# Editing a nanobody against an insect Ig-like domain

A glutamate on one strand of the target, met by both an arginine and a tyrosine of the starting nanobody, marked a site where charged and hydrophobic side chains lay close together. The target was an Ig-like domain-containing protein from Neoptera. All structures were computed, and every effect reported here rests on a predicted assessment of the interface, not on measurement.

Target sequence: MLDDDAKYECQVSTGAQGQTGIRSHFAKLTVLVPPDPPKIIQGDYLVTTEDREIELECISYGGKPAAEITWIDGLGNVLSDGIENIVEKLSDGRRFTAKSILKLTPRKVHHNTTFTCQAQNTAERTHRSAKLKLEVSNV

Starting nanobody: EVQLVESGGGLVQTGDSLRLSCAASGSTSDPLLMAWFRQAPGKQRELVARVYNSGDTRYADFAKVRFTISRDTAKQTVYLQMSSLRPEDTAVYYCAVFLPGDFYWGQGTQVTVSS

Backbone model:
Amino acid sequence: MLDDDAKYECQVSTGAQGQTGIRSHFAKLTVLVPPDPPKIIQGDYLVTTEDREIELECISYGGKPAAEITWIDGLGNVLSDGIENIVEKLSDGRRFTAKSILKLTPRKVHHNTTFTCQAQNTAERTHRSAKLKLEVSNV
Amino acid sequence: EVQLVESGGGLVQTGDSLRLSCAASGSTSDPLLMAWFRQAPGKQRELVARVYNSGDTRYADFAKVRFTISRDTAKQTVYLQMSSLRPEDTAVYYCAVFLPGDFYWGQGTQVTVSS
């Protein structure tokens, strides 16, 4: 596994007359890696009951930098409460896995709607997403 | 290809304990997590517990008090210690390994809890 952030040296020769090699300064190369498409570990469908807290987990593997994960509820709202974000470095020492755990208490309005996990890092201009349809039954 | 072998299931009585084991073989480098799921007859498969590569664990609400997930990284084995078993814990328990690009599932082990 090579270090993608290694410094590189460029050298220029000065020709035949008693020349000395001219060493350039180092240039830093930073390689960005887009993450794999995210996944919701609970699958793509969940049946639950109103007023009982549930937990959804989204995982974005392999990004450099770590992906930012955004949750969108079935009504189109970008969620900010009840979210725990965790970042772990991979064994290659370069890439990351981002994990996002959403805790929410479903309401009847969530029935038959789709929750979306979006993941993106600076290696791509677009996001990738995973979706889960939520069915909320009455007690 | 990864192969998962569950063991430790069986028929027990209410209040008993069981320890499920899942040994992974084949190429299992860099798992995202290892997990236990269960599926009762007529119900959807549900997450019971998972352990991350960091060693951290998380549990479904029904499992938080009575079940403990653990792993032996050297043996590539994950365990589910179940105590105070109830008839509603009756299900096929599946081991899963979440790798980049693929999820792998065992064949399942039956746990039956009689009253």
């Amino acid at each position: 596994m090579l270090d993608d952030d290694a410094k590189y040296e460029c050298q220029v020769s000065t020709g035949a007359q008693g020349q000395t090699g001219i060493r350039s300064h180092f240039a830093k190369l930073t390689v960005l890696v887009p993450p794999d498409p995210p996944k919701i570990i609970q699958g793509d469908y969940l049946v639950t009951t109103e007023d009982r807290e549930i937990e959804l987990e989204c995982i974005s593997y392999g990004g450099k930098p770590a992906a930012e994960i955004t949750w969108i509820d079935g009504l189109g709202n970008v969620l900010s409460d009840g979210i725990e974000n965790i970042v772990e470095k991979l064994s290659d020492g370069r890439r990351f896995t981002a994990k996002s755990i959403l805790k929410l208490t479903p309401r009847k309005v969530h029935h038959n709607t789709t929750f979306t996990c979006q993941a993106q890092n600076t290696a791509e201009r677009t996001h990738r997403s995973a979706k889960l349809k939520l069915e909320v039954s009455n007690v | 290809e990864v192969q998962l072998v569950e063991s430790g299931g069986g028929l027990v009585q209410t209040g008993d304990s069981l320890r499920l084991s899942c040994a992974a073989s084949g190429s299992t480098s860099d798992p995202l997590l290892m997990a236990w799921f269960r599926q009762a007859p007529g119900k959807q498969r549900e997450l019971v517990a998972r352990v991350y590569n960091s060693g951290d664990t998380r549990y479904a609400d029904f499992a938080k008090v009575r079940f403990t997930i653990s792993r032996d990284t050297a043996k590539q084995t994950v365990y589910l210690q179940m105590s105070s078993l109830r008839p509603e814990d009756t299900a096929v328990y599946y081991c899963a390994v979440f790798l980049p690009g693929d999820f792998y599932w065992g064949q399942g082990t039956q746990v039956t809890v009689s009253s």

Numbering runs sequentially along each chain and follows no antibody scheme. Edited residues always belong to the binder, and the residues they touch to the target.

## Leu32 to Ile

Leu32, in CDR1, rested against the target's Tyr61. With Ile there, predicted affinity rose above that of the starting design. Ile32 kept the contact, and the binder's Phe103 gained one with Ile41. Branching nearer the backbone may have seated the loop better. This mutant became the best design so far.

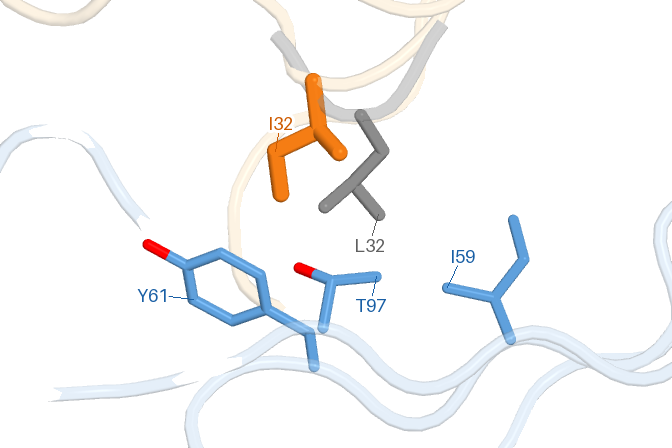
Leu32 to Ile near target Ile59, Tyr61 and Thr97, with the old side chain gray, the new one orange and target residues blue. These views use one predicted model apiece and draw its polar contacts as dashes; the discussion ignores those that don't recur across predictions.

## Leu33 to Phe and Phe98 to Met

Leu33 in CDR1 grazed Ile41 and Ile59, while Phe98 in CDR3 lay against Lys39 and Ile59. The pair was predicted to make a poorer binder and was dropped. Phe33 packed more fully and Met98 kept both partners, so the contacts did not explain the loss.

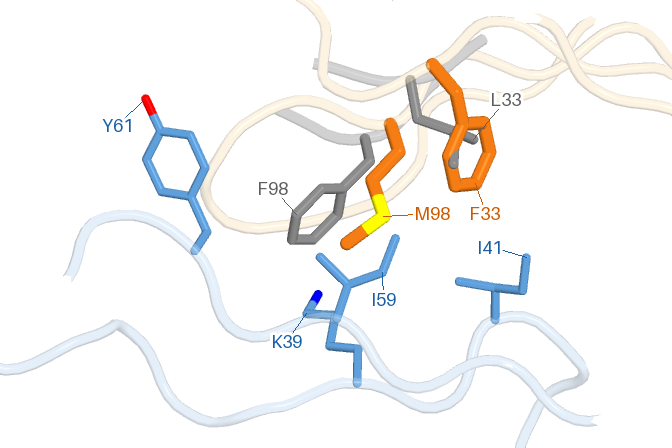
Leu33 to Phe and Phe98 to Met beside target Lys39, Ile41, Ile59 and Tyr61.

## Phe98 to Glu and Pro100 to Phe

Both edits fell in CDR3, where Phe98 touched Lys39 and Ile59, and Pro100 touched Tyr61. Predicted binding was sharply down, and no reliable pose emerged. A charge beside hydrophobic Ile59, or the loss of proline's rigidity, could have contributed.

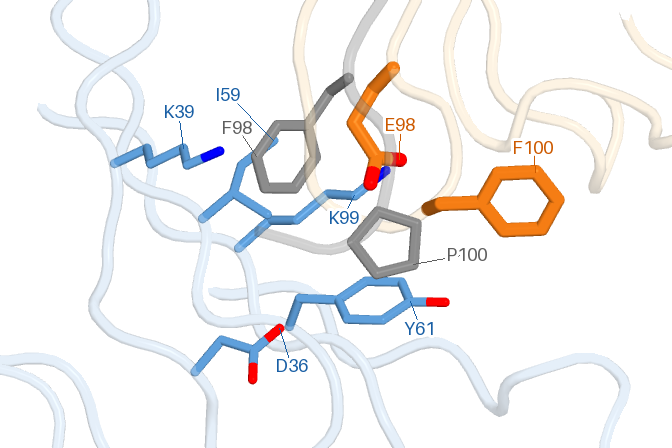
Phe98 to Glu and Pro100 to Phe, with target Lys39, Ile59 and Tyr61.

## Tyr52 to Trp

Tyr52, in CDR2, hydrogen-bonded to Glu57 and packed against Ile59 and Lys99. The prediction flagged a large affinity loss for Trp. The larger ring kept the packing but lost the hydrogen bond, which probably accounted for part of the cost.

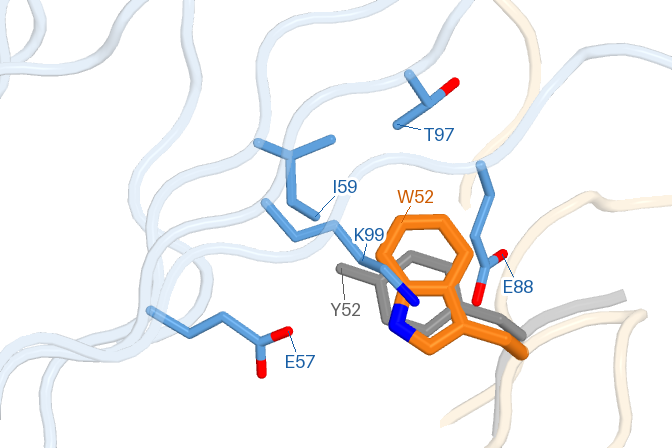
Tyr52 to Trp among target Glu57, Ile59 and Lys99.

## Asp56 to Ser and Pro100 to Arg

Asp56, in CDR2, formed a salt bridge with Lys99 but also sat near the like-charged Glu88; Pro100 leaned on Tyr61. Together the edits favored binding in the model, and both were carried forward. Ser56 made no lasting contact, and Arg100 only brushed Asp36 and Tyr61. Relief of repulsion and a more positive charge facing an acidic surface were plausible reasons, although neither edit was tested alone.

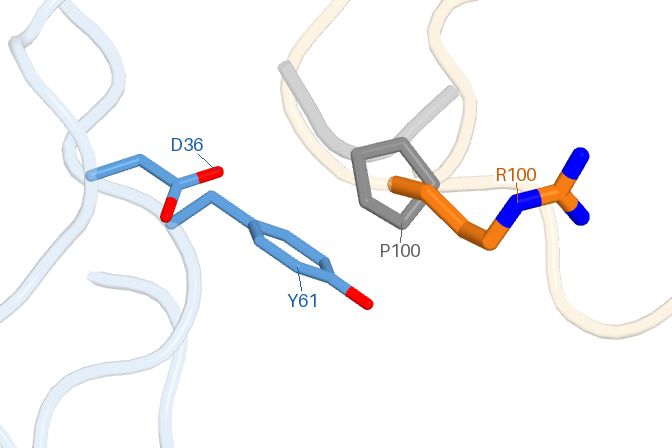
Pro100 to Arg beside target Asp36 and Tyr61.

## Tyr52 to Trp and Gly101 to Ser

Tyr52 now lay against Glu57 and Lys99, still hydrogen-bonded to the former, while Gly101 in CDR3 skimmed Asp36, Lys39 and Tyr61. On this prediction, the edits would make binding much weaker. Ser101 gained a hydrogen bond to Asp36, but Trp52 made none to Glu57, and the binder's Arg50 lost its salt bridge to Glu55. The polar losses may have outweighed the gain.

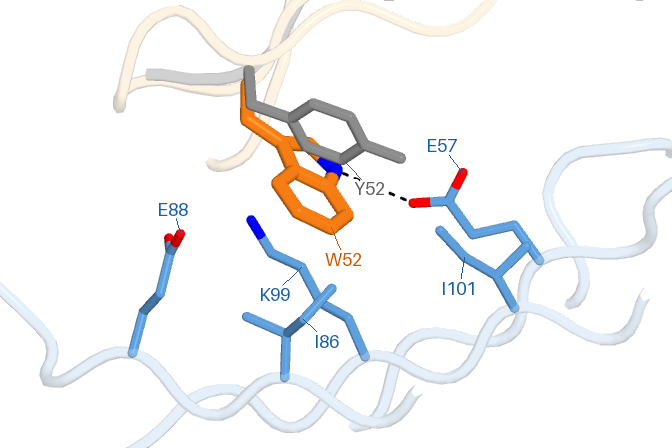
Tyr52 to Trp, with target Glu57, Glu88 and Lys99.

## Tyr52 to Leu and Phe98 to Leu

These edits replaced the rings touching Glu57 and Lys99, and Lys39 and Ile59, respectively. The mutant's predicted affinity sank far below the best design so far. The pose shifted, and each leucine retained only its lysine partner. Leucine offers neither a broad face nor a hydrogen-bonding side chain, which probably loosened the fit.

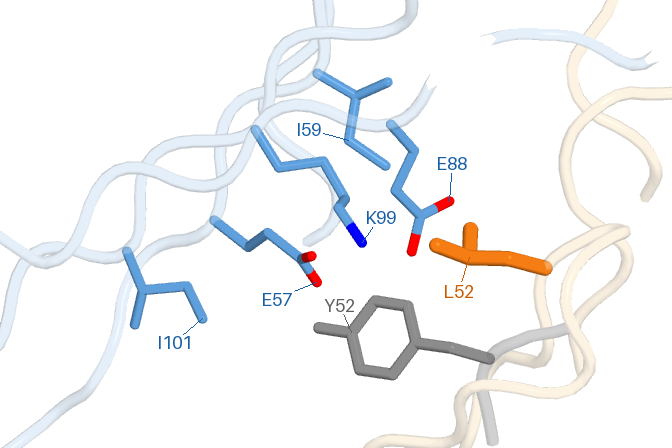
Tyr52 to Leu near target Glu57, Ile59 and Lys99.

## Tyr52 to Trp with Ser56 and Arg100 in place

Tyr52, the hydrogen-bond partner of Glu57, was again exchanged alone, now on the updated design. Trp was predicted to leave a poorer binder. This time it kept the bond and also reached Ile86, but the binder's Arg50 lost Glu55 and its Asp30 lost Ser91. The bulkier ring may have fitted poorly among its existing neighbors.

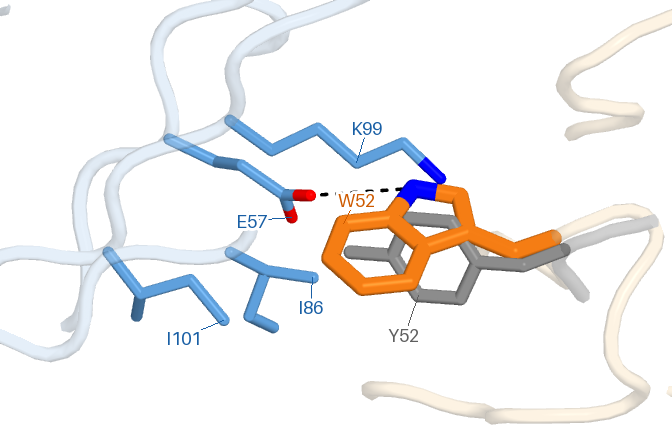
Tyr52 to Trp beside target Glu57, Ile86 and Lys99.

## Tyr59 to Thr and Phe98 to Trp

The binder's Tyr59, in CDR2, had no persistent target contact, whereas Phe98 met Lys39 and Ile59. The computed call was for much weaker binding. Thr59 stayed clear of the target and Trp98 kept both partners. Peripheral contacts were rearranged, but no clear cause emerged.

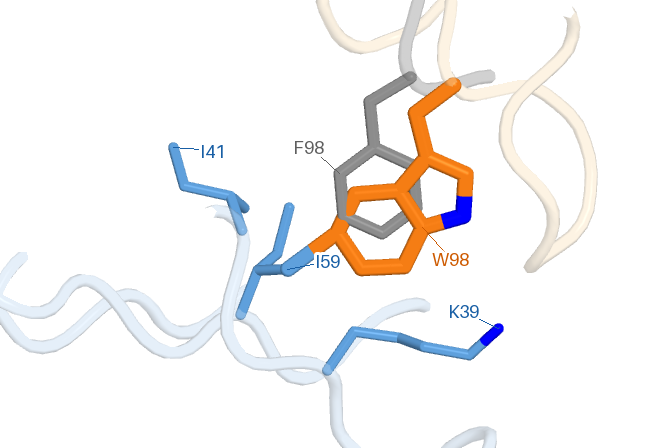
Phe98 to Trp against target Lys39, Ile41 and Ile59.

## Phe98 to Asp and Asp102 to Glu

Phe98 covered Lys39 and Ile59, and Asp102, also in CDR3, formed a salt bridge with that lysine. A large affinity loss was predicted. Both replacements made only glancing contact, and the bridge disappeared. Negative charge alone seemed insufficient near Lys39; shape and reach probably mattered too.

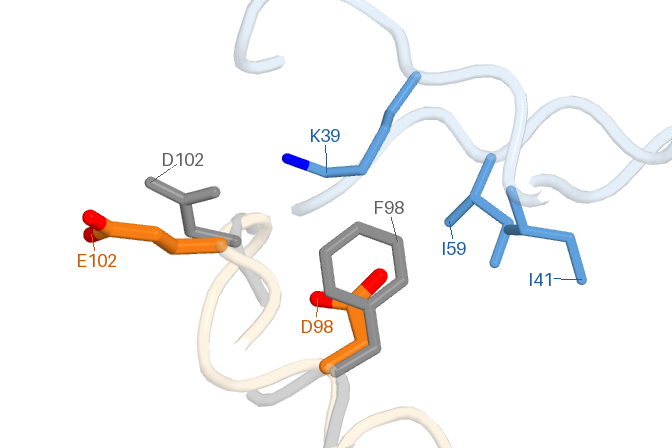
Phe98 to Asp and Asp102 to Glu near target Lys39, Ile41 and Ile59.

## Arg100 to Gln and Phe103 to Glu

Arg100 lightly touched Asp36 and Tyr61, and Phe103 in CDR3 rested on Ile41. These edits strongly disfavored binding in the model. Gln100 packed against Tyr61, while Glu103 left Ile41 and displaced the binder's Asp102 as the partner of Lys39. Hydrophobic contact was apparently surrendered merely to exchange one salt bridge for another.

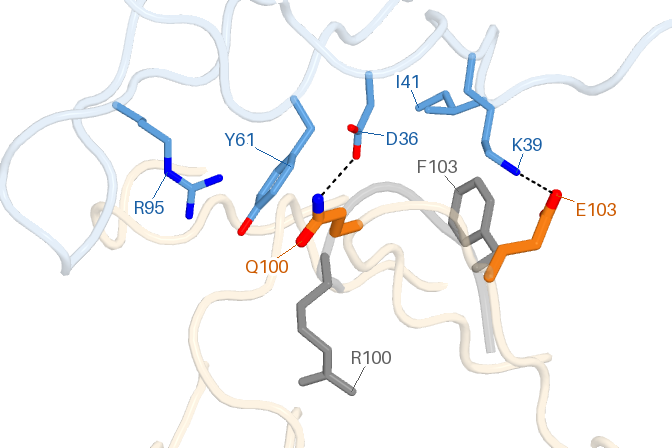
Arg100 to Gln and Phe103 to Glu, with target Asp36, Lys39, Ile41 and Tyr61.

## Leu33 to Val and Phe103 to Ile

Leu33 brushed Ile41 and Ile59, and Phe103 lay on Ile41. The pair was expected to weaken binding greatly. Val33 remained marginal, Ile103 made no steady contact, and the binder's Phe98 lost Lys39. The smaller side chains may have left this patch underfilled.

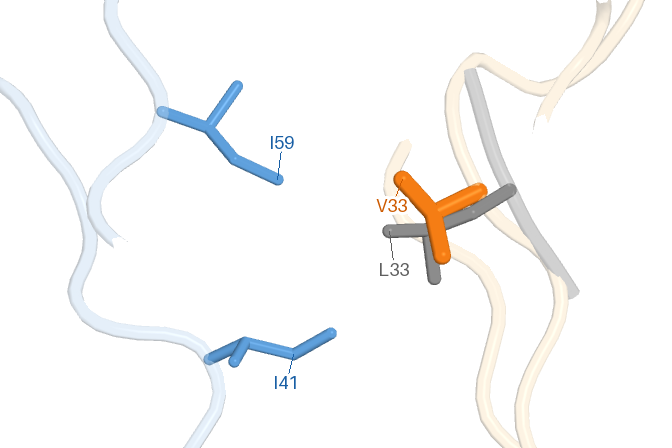
Leu33 to Val beside target Ile41 and Ile59.

## Gly101 to Ser

Gly101 sat at the fringe of Asp36, Lys39 and Tyr61. With Ser, predicted affinity stayed about level with the best design so far. Ser101 packed against Asp36, suggesting room for a small side chain but little reward. Glycine was retained.

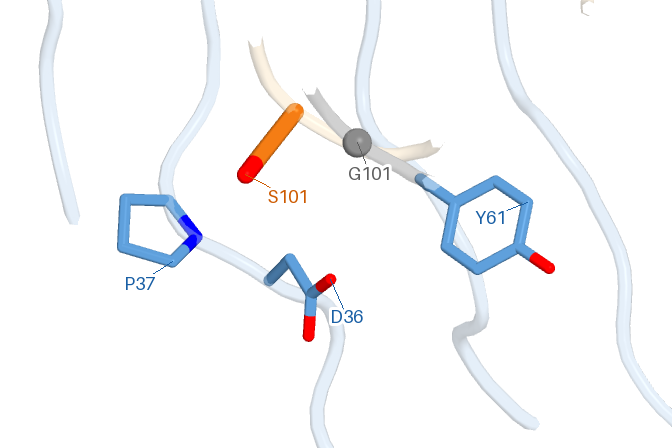
Gly101 to Ser near target Asp36, Pro37 and Tyr61.

## Asp102 to Met and Phe103 to His

Asp102 paired with Lys39, and Phe103 contacted Ile41. The mutant was predicted to be a far poorer binder. Met102 only grazed the lysine, His103 hydrogen-bonded to it, and the binder's Phe98 lost Ile59. A hydrogen bond probably could not replace both a salt bridge and hydrophobic packing.

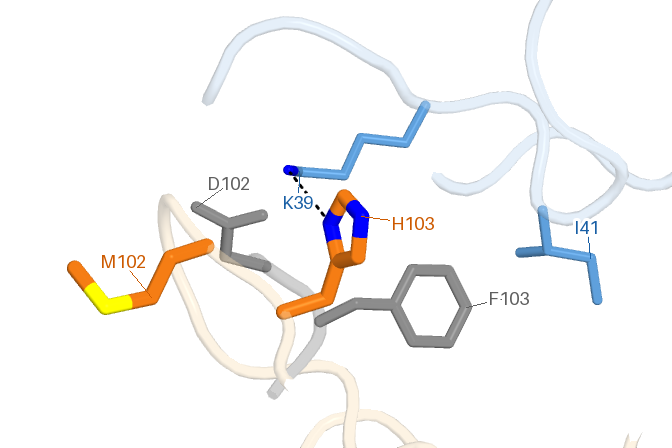
Asp102 to Met and Phe103 to His beside target Lys39 and Ile41.

## Asp30 to Thr and Gly101 to Leu

Asp30, in CDR1, hydrogen-bonded to Ser91, while Gly101 skimmed Asp36, Lys39 and Tyr61. Computed binding fell steeply. Thr30 lost the bond, and Leu101 scarcely reached Lys39. The loop may have accommodated leucine less easily than serine, although the two edits could not be separated.

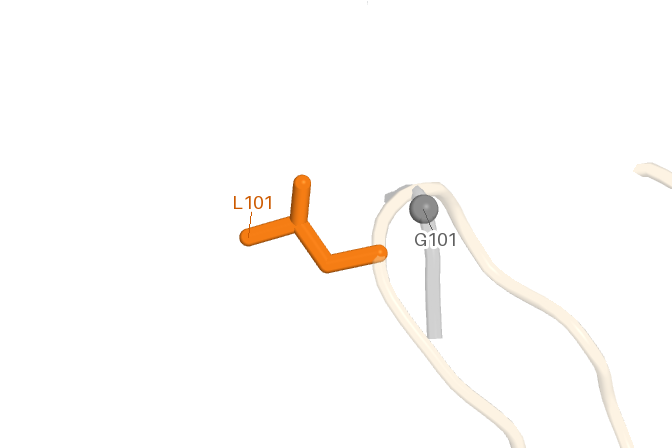
Gly101 to Leu, with the old binder laid onto the new pose and no target residue near enough to draw.

## Arg58 to Lys and Asp102 to Tyr

Arg58, in CDR2, formed salt bridges with Glu55 and Glu84 and touched Ile101, but lay near the target's like-charged Lys103. Asp102 bridged to Lys39. The prediction flagged a large loss of affinity. Lys58 kept only Glu55, and Tyr102 had no stable partner. The lost charge pairs may have contributed, since little replaced them.

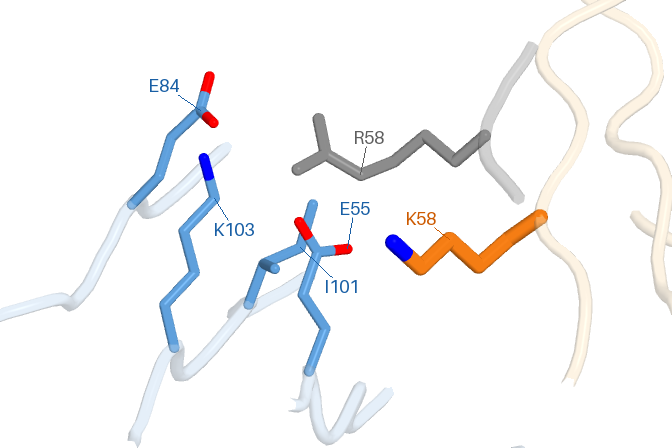
Arg58 to Lys among target Glu55, Glu84, Ile101 and Lys103.

## Tyr52 to Trp and Arg58 to Leu

Tyr52 engaged Glu57 and Lys99, and Arg58 spanned Glu55, Glu84 and Ile101 beside Lys103. Together the edits favored binding in the model, giving a new best design so far. Trp52 hydrogen-bonded to Glu57 and packed against it, Ile59 and Lys99. Leu58 rested on Glu55, the binder's Lys64 bonded to the backbone of Glu53, and its Phe103 met Lys39.

Since Trp52 alone had fared worse on the same background, Leu58 made the difference in that setting. It may have given the ring room or eased repulsion from Lys103, but it was never tested with Tyr52. The binder's Arg50 again lost Glu55, so that bridge appeared dispensable.

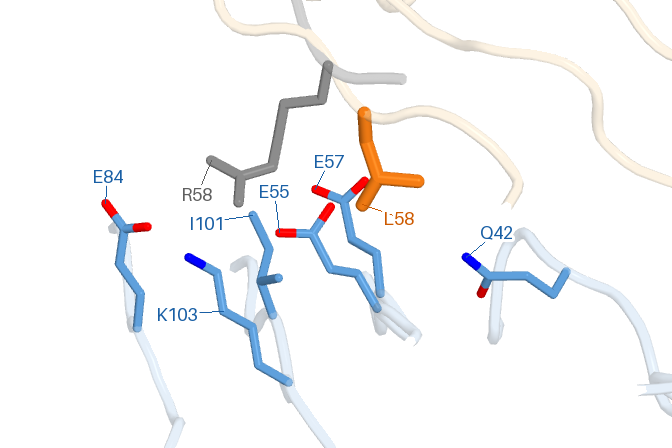
Arg58 to Leu, with target Glu55, Glu57, Glu84 and Lys103.

## Gly101 to Asn and Phe103 to Leu

Gly101 bordered Asp36, Lys39 and Tyr61, and Phe103 now lay against Lys39. On this prediction, binding would be much weaker. No dependable pose was found, leaving no contacts to explain the result, and the edits were discarded.

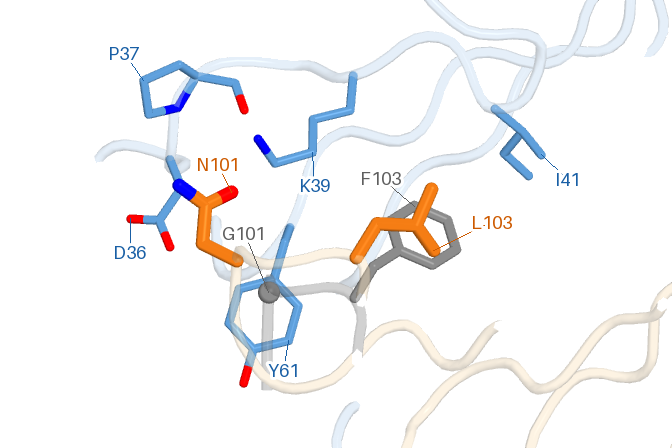
Gly101 to Asn and Phe103 to Leu, with target Asp36, Lys39, Ile41 and Tyr61.

## What the target wants from a binder

The best design overall carried Ile32, Trp52, Ser56, Leu58 and Arg100. Its interface was modelled with confidence, and it was predicted to bind far better than the starting nanobody.

Final nanobody: EVQLVESGGGLVQTGDSLRLSCAASGSTSDPILMAWFRQAPGKQRELVARVWNSGSTLYADFAKVRFTISRDTAKQTVYLQMSSLRPEDTAVYYCAVFLRGDFYWGQGTQVTVSS

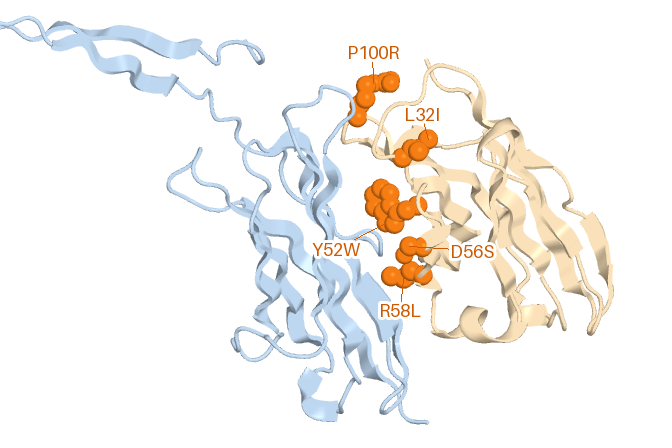
The final complex, with the target pale blue, the binder pale orange and side chains differing from the start as orange spheres.

In CDR2, the predictions favored an aromatic hydrogen-bond donor at binder position 52, facing Glu57 and Lys99. Trp was preferred only in the company of Leu58. The unedited Arg50 supplied a salt bridge to Glu57 and packing on Ile41. Framework residues extended the interface, with Gln44 on Tyr45, Leu47 on Ile41 and Gln42, Asp61 paired with Arg52, and Lys64 reaching the backbone of Glu53.

In CDR3, the predictions favored Phe98 over Ile59 and Tyr61, Phe103 against Lys39, and Asp at 102. Every mutant altering one of these fared worse, although each carried a second edit. Elsewhere they favored Ile at 32, Ser56 together with Arg100, and a small residue at 101. They argued against replacing the phenylalanines, particularly with acids, and against enlarging residue 52 on its own. They also cautioned against judging a design by its salt bridges, since two of the accepted mutants gave some up.